# Mutating a nanobody against RPABC3

The nanobody covers a face of β-strands and bordering loops on RPABC3, a subunit shared by RNA polymerases I, II and III, here from Nosematidae. The surface mixes aromatic and aliphatic side chains with charges of both signs.

Target sequence: MILLNKKMVVSDIDKEGKLYSNVSRAYLKADDSTEIVLDYHSILLRISKDDVLYLQLFEGEEKVECEYQMNGMVYKIEDLDGRVEVWISFGGLLMIQKIAKDQIVGLNDRSRVSLAISKV

Starting nanobody: QVQLVESGGGVVQPGRSLRLSCAASGSIFGIEKMGWYRQAPGKQRELVASIHRDFDLTNYADSVKGRFTISRDNSKNTMYLQMNSLKPEDTAVYYCYAIQIPRYEGELGKLYDYWGQGTQVTVSS

Backbone model:
């Protein structure tokens, strides 16, 4: 099941400094007010501020054609007045997604998910 | 382990301000989010405001937008809630809250929730 399928712009990278070697934090924004904070392996994925990324978030661990893919689990979903904040861990790499509640259907705590990323 | 200690509650008249503080101590590495929940008598606990480590993801309950401001001082490991234009419906016990994800073990990350003991805010005329 596809949970997110969206072009997003890198608004910043590591703006609070790096905490981990070879791990960077990207800040992603979309036109529909979706925001994502994403930890990623900076050696395996090379991106810069203002890059446009195509993100696919889907249930399961199926390998798909993309430049970078991580498998993980949903740890927390928080309802915030018609929006949701979704916390996903990819083997210790964090993704936090703030998105309209009507764009998240069928996602539960402990759901196994994959994130696939390609540069546009 | 993380300990959260709230301060700054009290009794004030409508229209006045209070500033709540929450100090985090202990094994604080990996705290990604802190926030405030409140619970009025006979009501369910509700999110008031939250702030992520990087400040790009702040959230406010609609009932406090424009009146309350959450902020974080990472050098002091302290979170603040500035509560302006207080109303009687803001009366509640306010709880500090934190989410920690330690990332040192290489397995699926564990998410730890921490709560303070709460501080009373009473707004009455």

None of these binders has been made or tested, and all structures and outcomes are computed. Numbering runs sequentially along each chain and follows no antibody scheme. Residues belong to the binder unless marked as the target's. Each trial modifies the best design so far, called the working design, and is compared with it.

## Trial 1: Asp54Glu, Leu57Gln, Ile99Val

In CDR2, Asp54 forms a salt bridge with target Arg25 and a hydrogen bond with target Tyr27, while Leu57 rests on target Lys98. Ile99, in CDR3, touches target Lys76 and Trp87. The combination is predicted to be unfavorable for binding. No reliable binding pose emerges, and the three effects cannot be separated.

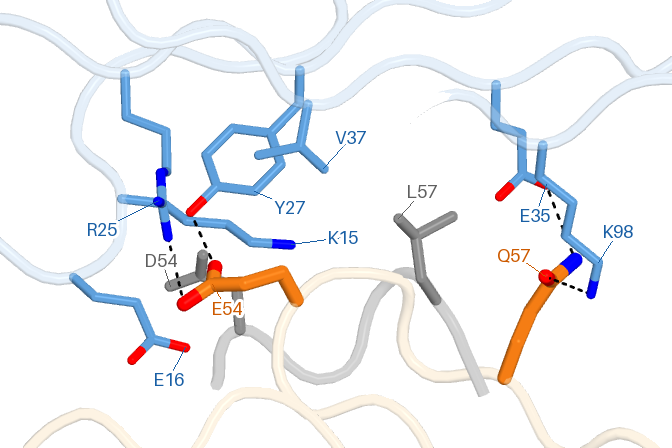
Asp54Glu and Leu57Gln (old side chains gray, new orange) near target Arg25, Tyr27 and Lys98 (blue). Throughout, dashed lines are the polar contacts of just the one model drawn; the description keeps to bonds found in a majority of the models.

## Trial 2: Phe55Met

Phe55, in CDR2, has no consistent target contact. Predicted affinity shows essentially no departure from the working design. Methionine reaches target Val37, apparently to little effect, and is not kept.

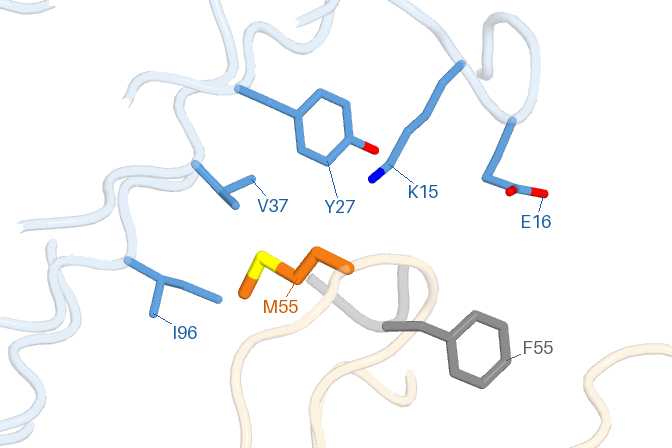
Phe55Met near target Tyr27, Val37 and Ile96.

## Trial 3: Asp54Phe, Ile101Tyr

Asp54 bonds to target Arg25 and Tyr27, and Ile101 in CDR3 lies against target Trp87 and Leu94. The variant's modelled grip loosens, and its placement is uncertain. Losing the salt bridge is a plausible cause, though neither mutation is isolated.

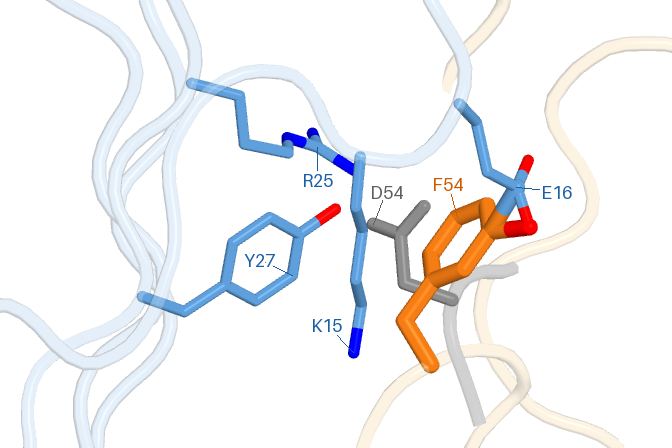
Asp54Phe near target Glu16, Arg25 and Tyr27.

## Trial 4: Lys110Arg

Lys110, in CDR3, grazes target Tyr75. With arginine introduced, predicted affinity holds steady. The new side chain finds no lasting partner, suggesting a peripheral position, and lysine stays.

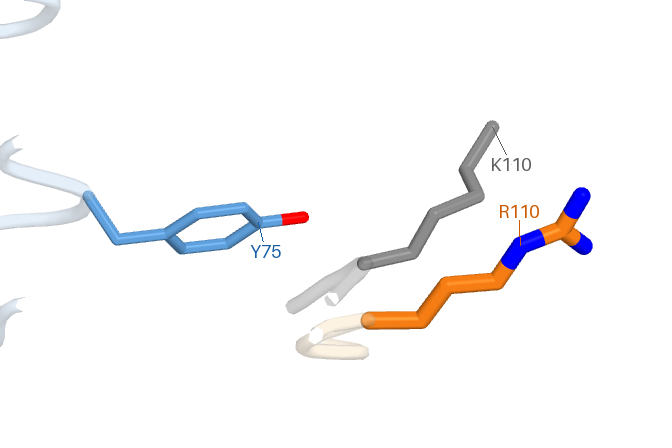
Lys110Arg near target Tyr75.

## Trial 5: Ile101Pro, Leu108Pro, Lys110Arg

Ile101 touches target Trp87 and Leu94, while Leu108 and Lys110, further along CDR3, only brush the area around target Tyr75. The bottom line is that predicted binding is about the same. Pro101 retains the contact with target Leu94, and the other two have no stable partner. The loop seems to tolerate these prolines, but the working design stands.

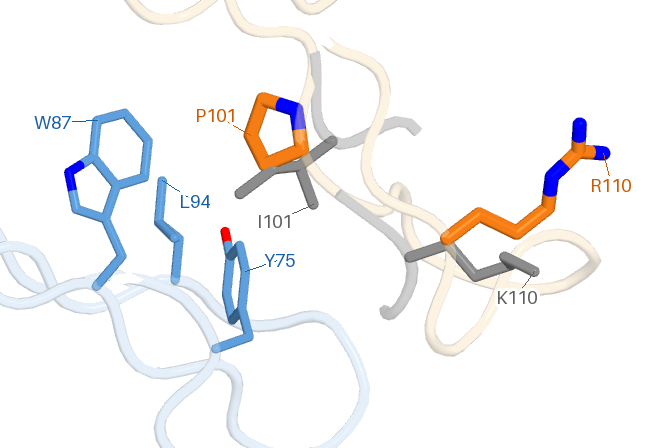
Ile101Pro and Lys110Arg near target Tyr75, Trp87 and Leu94.

## Trial 6: Phe29Pro, Tyr97Glu, Leu111Thr

Phe29, in CDR1, skims target Tyr20. In CDR3, Tyr97 hydrogen-bonds to target Lys76, and Leu111 leans on target Tyr75 and Lys76. These mutations are computed to be unfavorable for binding. There is no dependable pose to explain why, although shrinking three bulky side chains may cost packing.

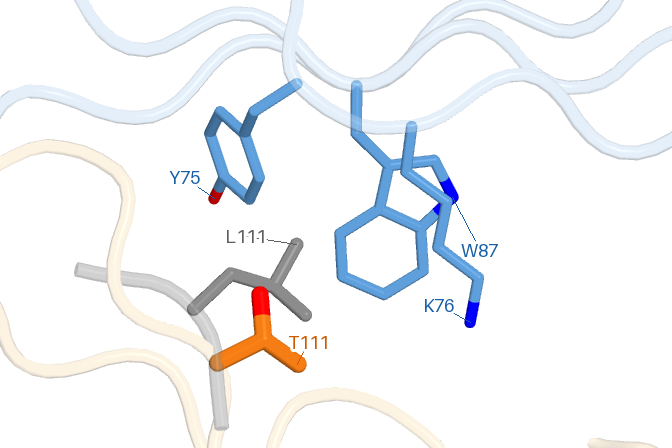
Leu111Thr near target Tyr75, Lys76 and Trp87.

## Trial 7: His52Lys, Tyr97Asp, Leu108Tyr

His52, in CDR2, hydrogen-bonds to target Glu85 and touches target Trp87 and Ile96. Tyr97 bonds to target Lys76, and Leu108 makes only glancing contacts. Predicted affinity shows a decline from the working design. The variant cannot be placed reliably, leaving the cause open.

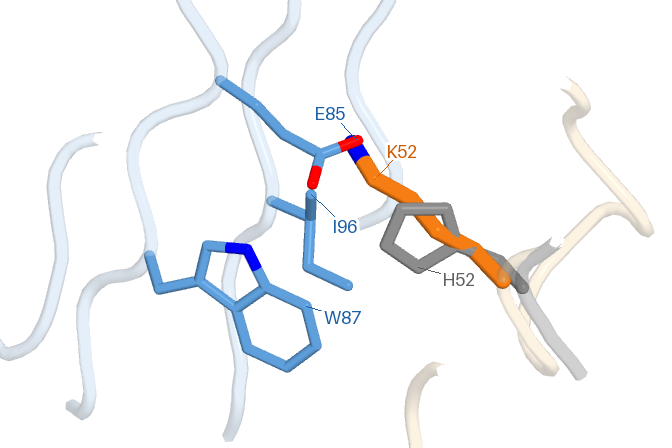
His52Lys, overlaid on the earlier design's pose, near target Glu85, Trp87 and Ile96.

## Trial 8: Arg53Lys, Asn59Phe, Leu108Val

In CDR2, Arg53 sits near the like-charged target Arg25, while Asn59 touches target Leu80 and hydrogen-bonds to target Lys98. Leu108 lies at the interface's edge. The variant's predicted grip loosens, with no trustworthy pose. Phenylalanine cannot replace asparagine's hydrogen bond, which may contribute.

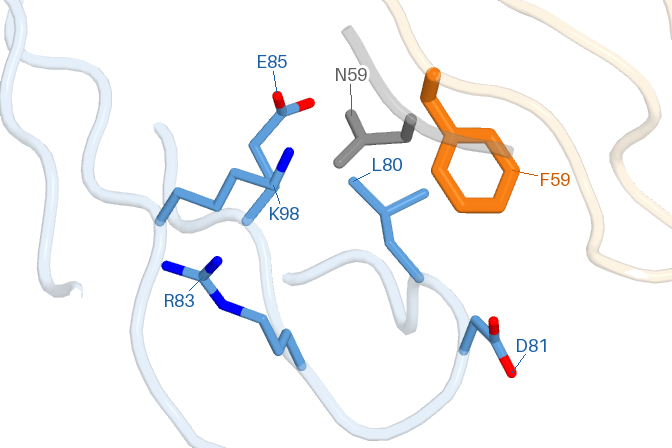
Asn59Phe near target Leu80, Glu85 and Lys98.

## Trial 9: Leu108Lys

Leu108 lightly contacts target Met73, Tyr75 and Gly91. With lysine introduced, computed affinity falls, and the pose becomes uncertain. Since proline is tolerated here in trial 5, the added charge is a likelier cause than the loss of leucine.

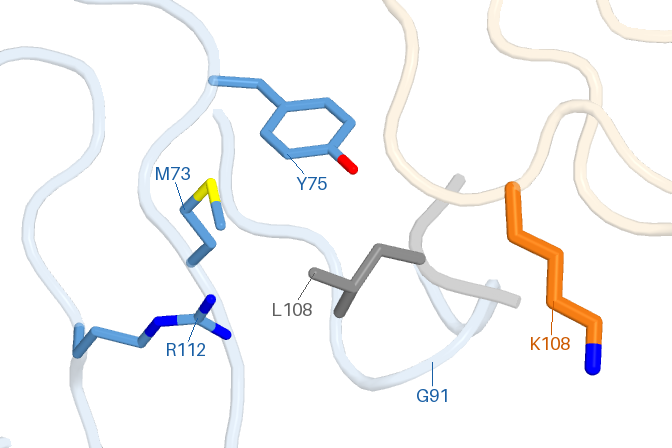
Leu108Lys, overlaid on the earlier design's pose, near target Met73, Tyr75 and Arg112.

## Trial 10: Leu57Trp

Leu57 rests against target Lys98. The net prediction is improved binding. Tryptophan keeps that contact, spreads over target Val37, Ile96 and Gln97, and hydrogen-bonds to target Glu35. Its broad ring and NH donor probably suit this partly nonpolar, partly charged patch. The variant becomes the working design.

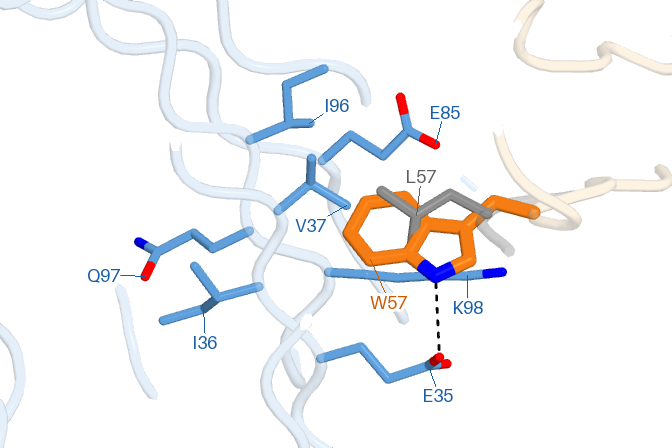
Leu57Trp near target Glu35, Val37, Ile96, Gln97 and Lys98.

## Trial 11: His52Tyr, Arg103Thr, Tyr104Gly

His52 bonds to target Glu85. In CDR3, Arg103 lies against target Tyr20 and near target Arg25, while Tyr104 has no regular partner. The set is predicted to be strongly unfavorable for binding. Without a credible pose, contacts cannot explain the loss.

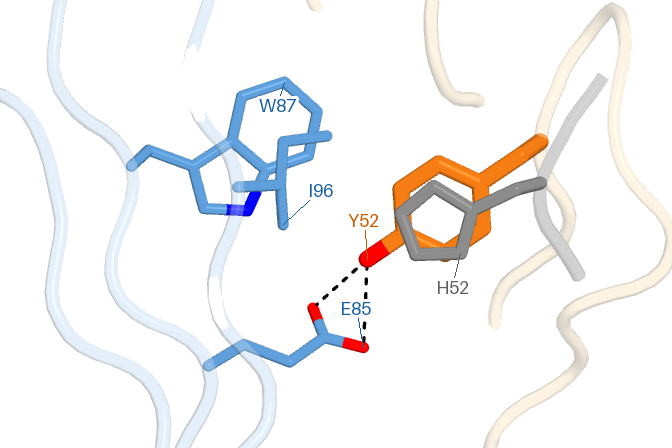
His52Tyr near target Glu85, Trp87 and Ile96.

## Trial 12: His52Tyr, Ile101Tyr, Tyr104Gly

His52 contacts target Glu85, Trp87 and Ile96, Ile101 contacts target Trp87 and Leu94, and Tyr104 is unengaged. Predicted affinity shows an improvement over the working design, and all three mutations are carried forward.

Tyr52 keeps histidine's partners, and Gly104 has no steady contact. Tyr101 lies against target Tyr75, Gly92 and Leu94 and hydrogen-bonds to target Ser89. Leu111 also gains contact with target Lys76 and Trp87. The contrast with trial 11 points to adding Tyr101, retaining Arg103, or both.

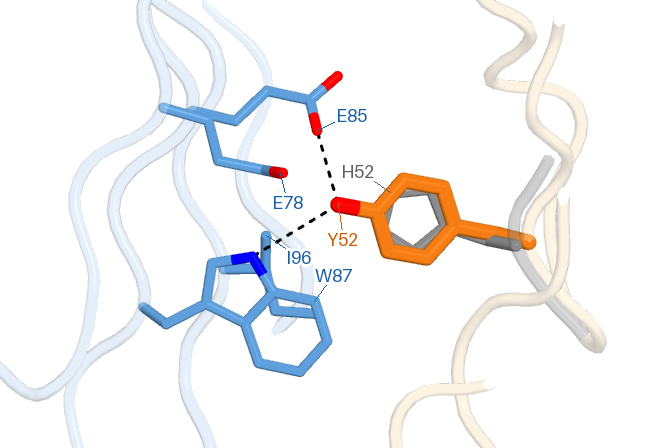
His52Tyr near target Glu78, Glu85, Trp87 and Ile96.

## Trial 13: Arg103Thr, Glu105Pro

Arg103 touches target Tyr20 and forms a salt bridge with target Asp39, but also sits close to target Arg25. Glu105, in the same loop, has no lasting contact. The modelled grip tightens, and both mutations are kept.

Thr103 hydrogen-bonds to target Asp39, to the backbone of target Gly92 and Leu94, and through its own backbone to target Tyr20. Pro105 settles against target Tyr20, Val23 and Leu93, and Gly104 gains a backbone bond with target Gly92. Smaller residues may let the loop lie closer. Thr103 also appears in the much poorer variant of trial 11, so it probably depends on Tyr101, Pro105 or both.

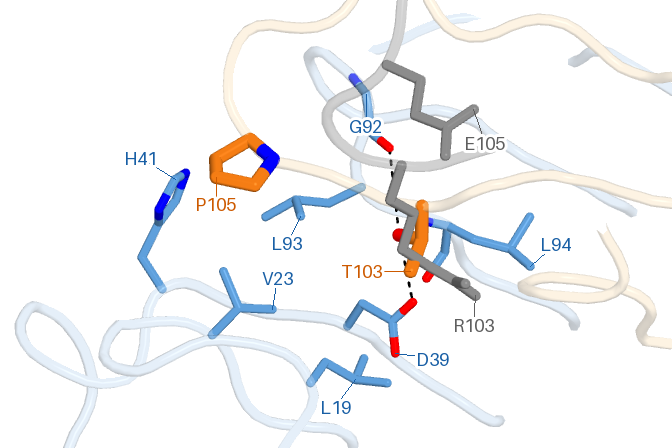
Arg103Thr and Glu105Pro near target Val23, Asp39, Gly92, Leu93 and Leu94.

## Trial 14: Ile99Tyr, Glu107Gln, Leu108Pro

Within CDR3, Ile99 touches target Lys76 and Trp87, Glu107 shares a backbone hydrogen bond with target Gly92, and Leu108 now lacks a steady partner. The overall prediction is improved binding, and the set joins the working design.

Tyr99 keeps isoleucine's contacts and adds a hydrogen bond to target Glu78. Gln107 bonds to target Tyr20, which loses its bond to Thr103, while Pro108 remains unengaged. The new bonds may explain the gain, but no mutation is isolated.

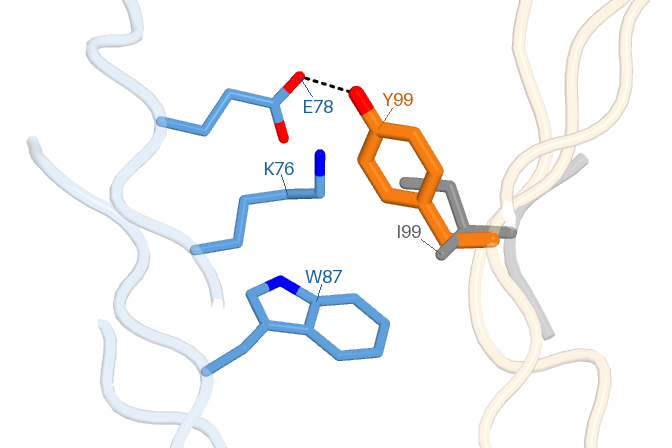
Ile99Tyr near target Lys76, Glu78 and Trp87.

## Trial 15: Asp54Pro

Asp54 still touches target Glu16 and bonds to target Arg25 and Tyr27. Proline is predicted to be highly unfavorable for binding. It retains only packing against target Tyr27. A new salt bridge from Arg53 to target Glu16 apparently cannot offset the lost bonds.

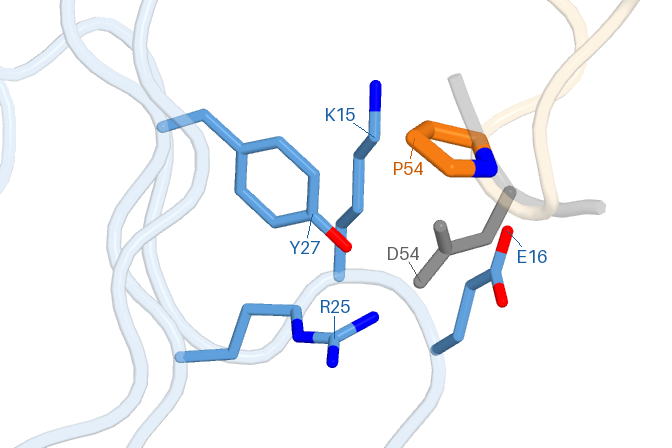
Asp54Pro near target Glu16, Arg25 and Tyr27.

## Trial 16: Phe29Pro, Asp54Gly

Phe29 now rests on target Leu19, and Asp54 holds target Arg25 and Tyr27. Predicted affinity shows a steep decline from the working design. Pro29 loses its contact, and Gly54 merely grazes the surface. Both may contribute, though trial 15 suggests that losing aspartate could suffice.

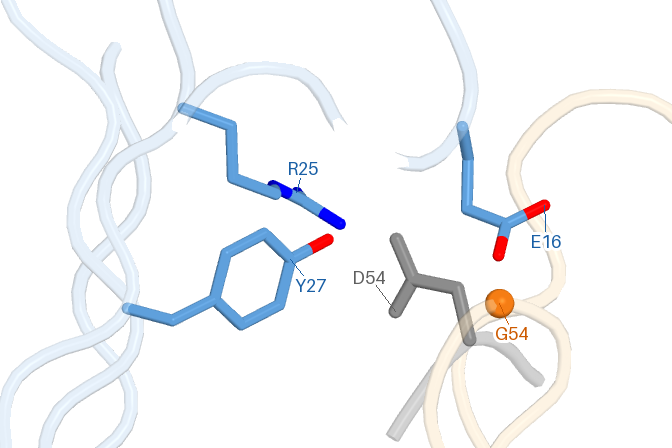
Asp54Gly near target Glu16, Arg25 and Tyr27.

## The final design and what the target wants

The best design comes from trial 14 and is predicted to bind far better than the start, with a confidently modelled interface. It carries His52Tyr, Leu57Trp, Ile99Tyr, Ile101Tyr, Arg103Thr, Tyr104Gly, Glu105Pro, Glu107Gln and Leu108Pro.

Final sequence: QVQLVESGGGVVQPGRSLRLSCAASGSIFGIEKMGWYRQAPGKQRELVASIYRDFDWTNYADSVKGRFTISRDNSKNTMYLQMNSLKPEDTAVYYCYAYQYPTGPGQPGKLYDYWGQGTQVTVSS

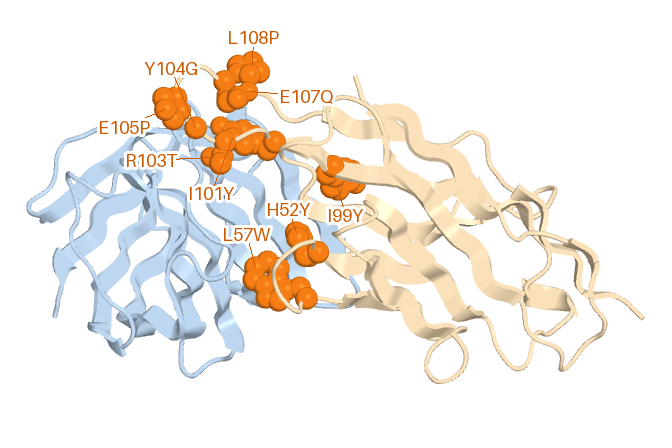
The final complex, with the target pale blue, the binder pale orange and the mutated side chains as orange spheres.

In CDR2, the predictions favor aspartate at 54, facing target Arg25 and Tyr27, and tryptophan at 57, spanning target Glu35 and Lys98. Single mutations support both. Grouped mutations support tyrosines at 52, 99 and 101, which pack around target Trp87 and Leu94 while bonding to target Glu85, Glu78 and Ser89, respectively. Alongside Tyr101, a compact Thr-Gly-Pro at 103–105 suits the backbone around target Gly92.

Glu32 and Lys33, never varied, supply salt bridges to target Arg25 and to target Glu78 and Glu85, respectively. The predictions argue against replacing Asp54, putting lysine at 108, or introducing Thr103 without its accompanying loop changes. Acidic residues at 97 also look unpromising, although they appear only in combination with other mutations.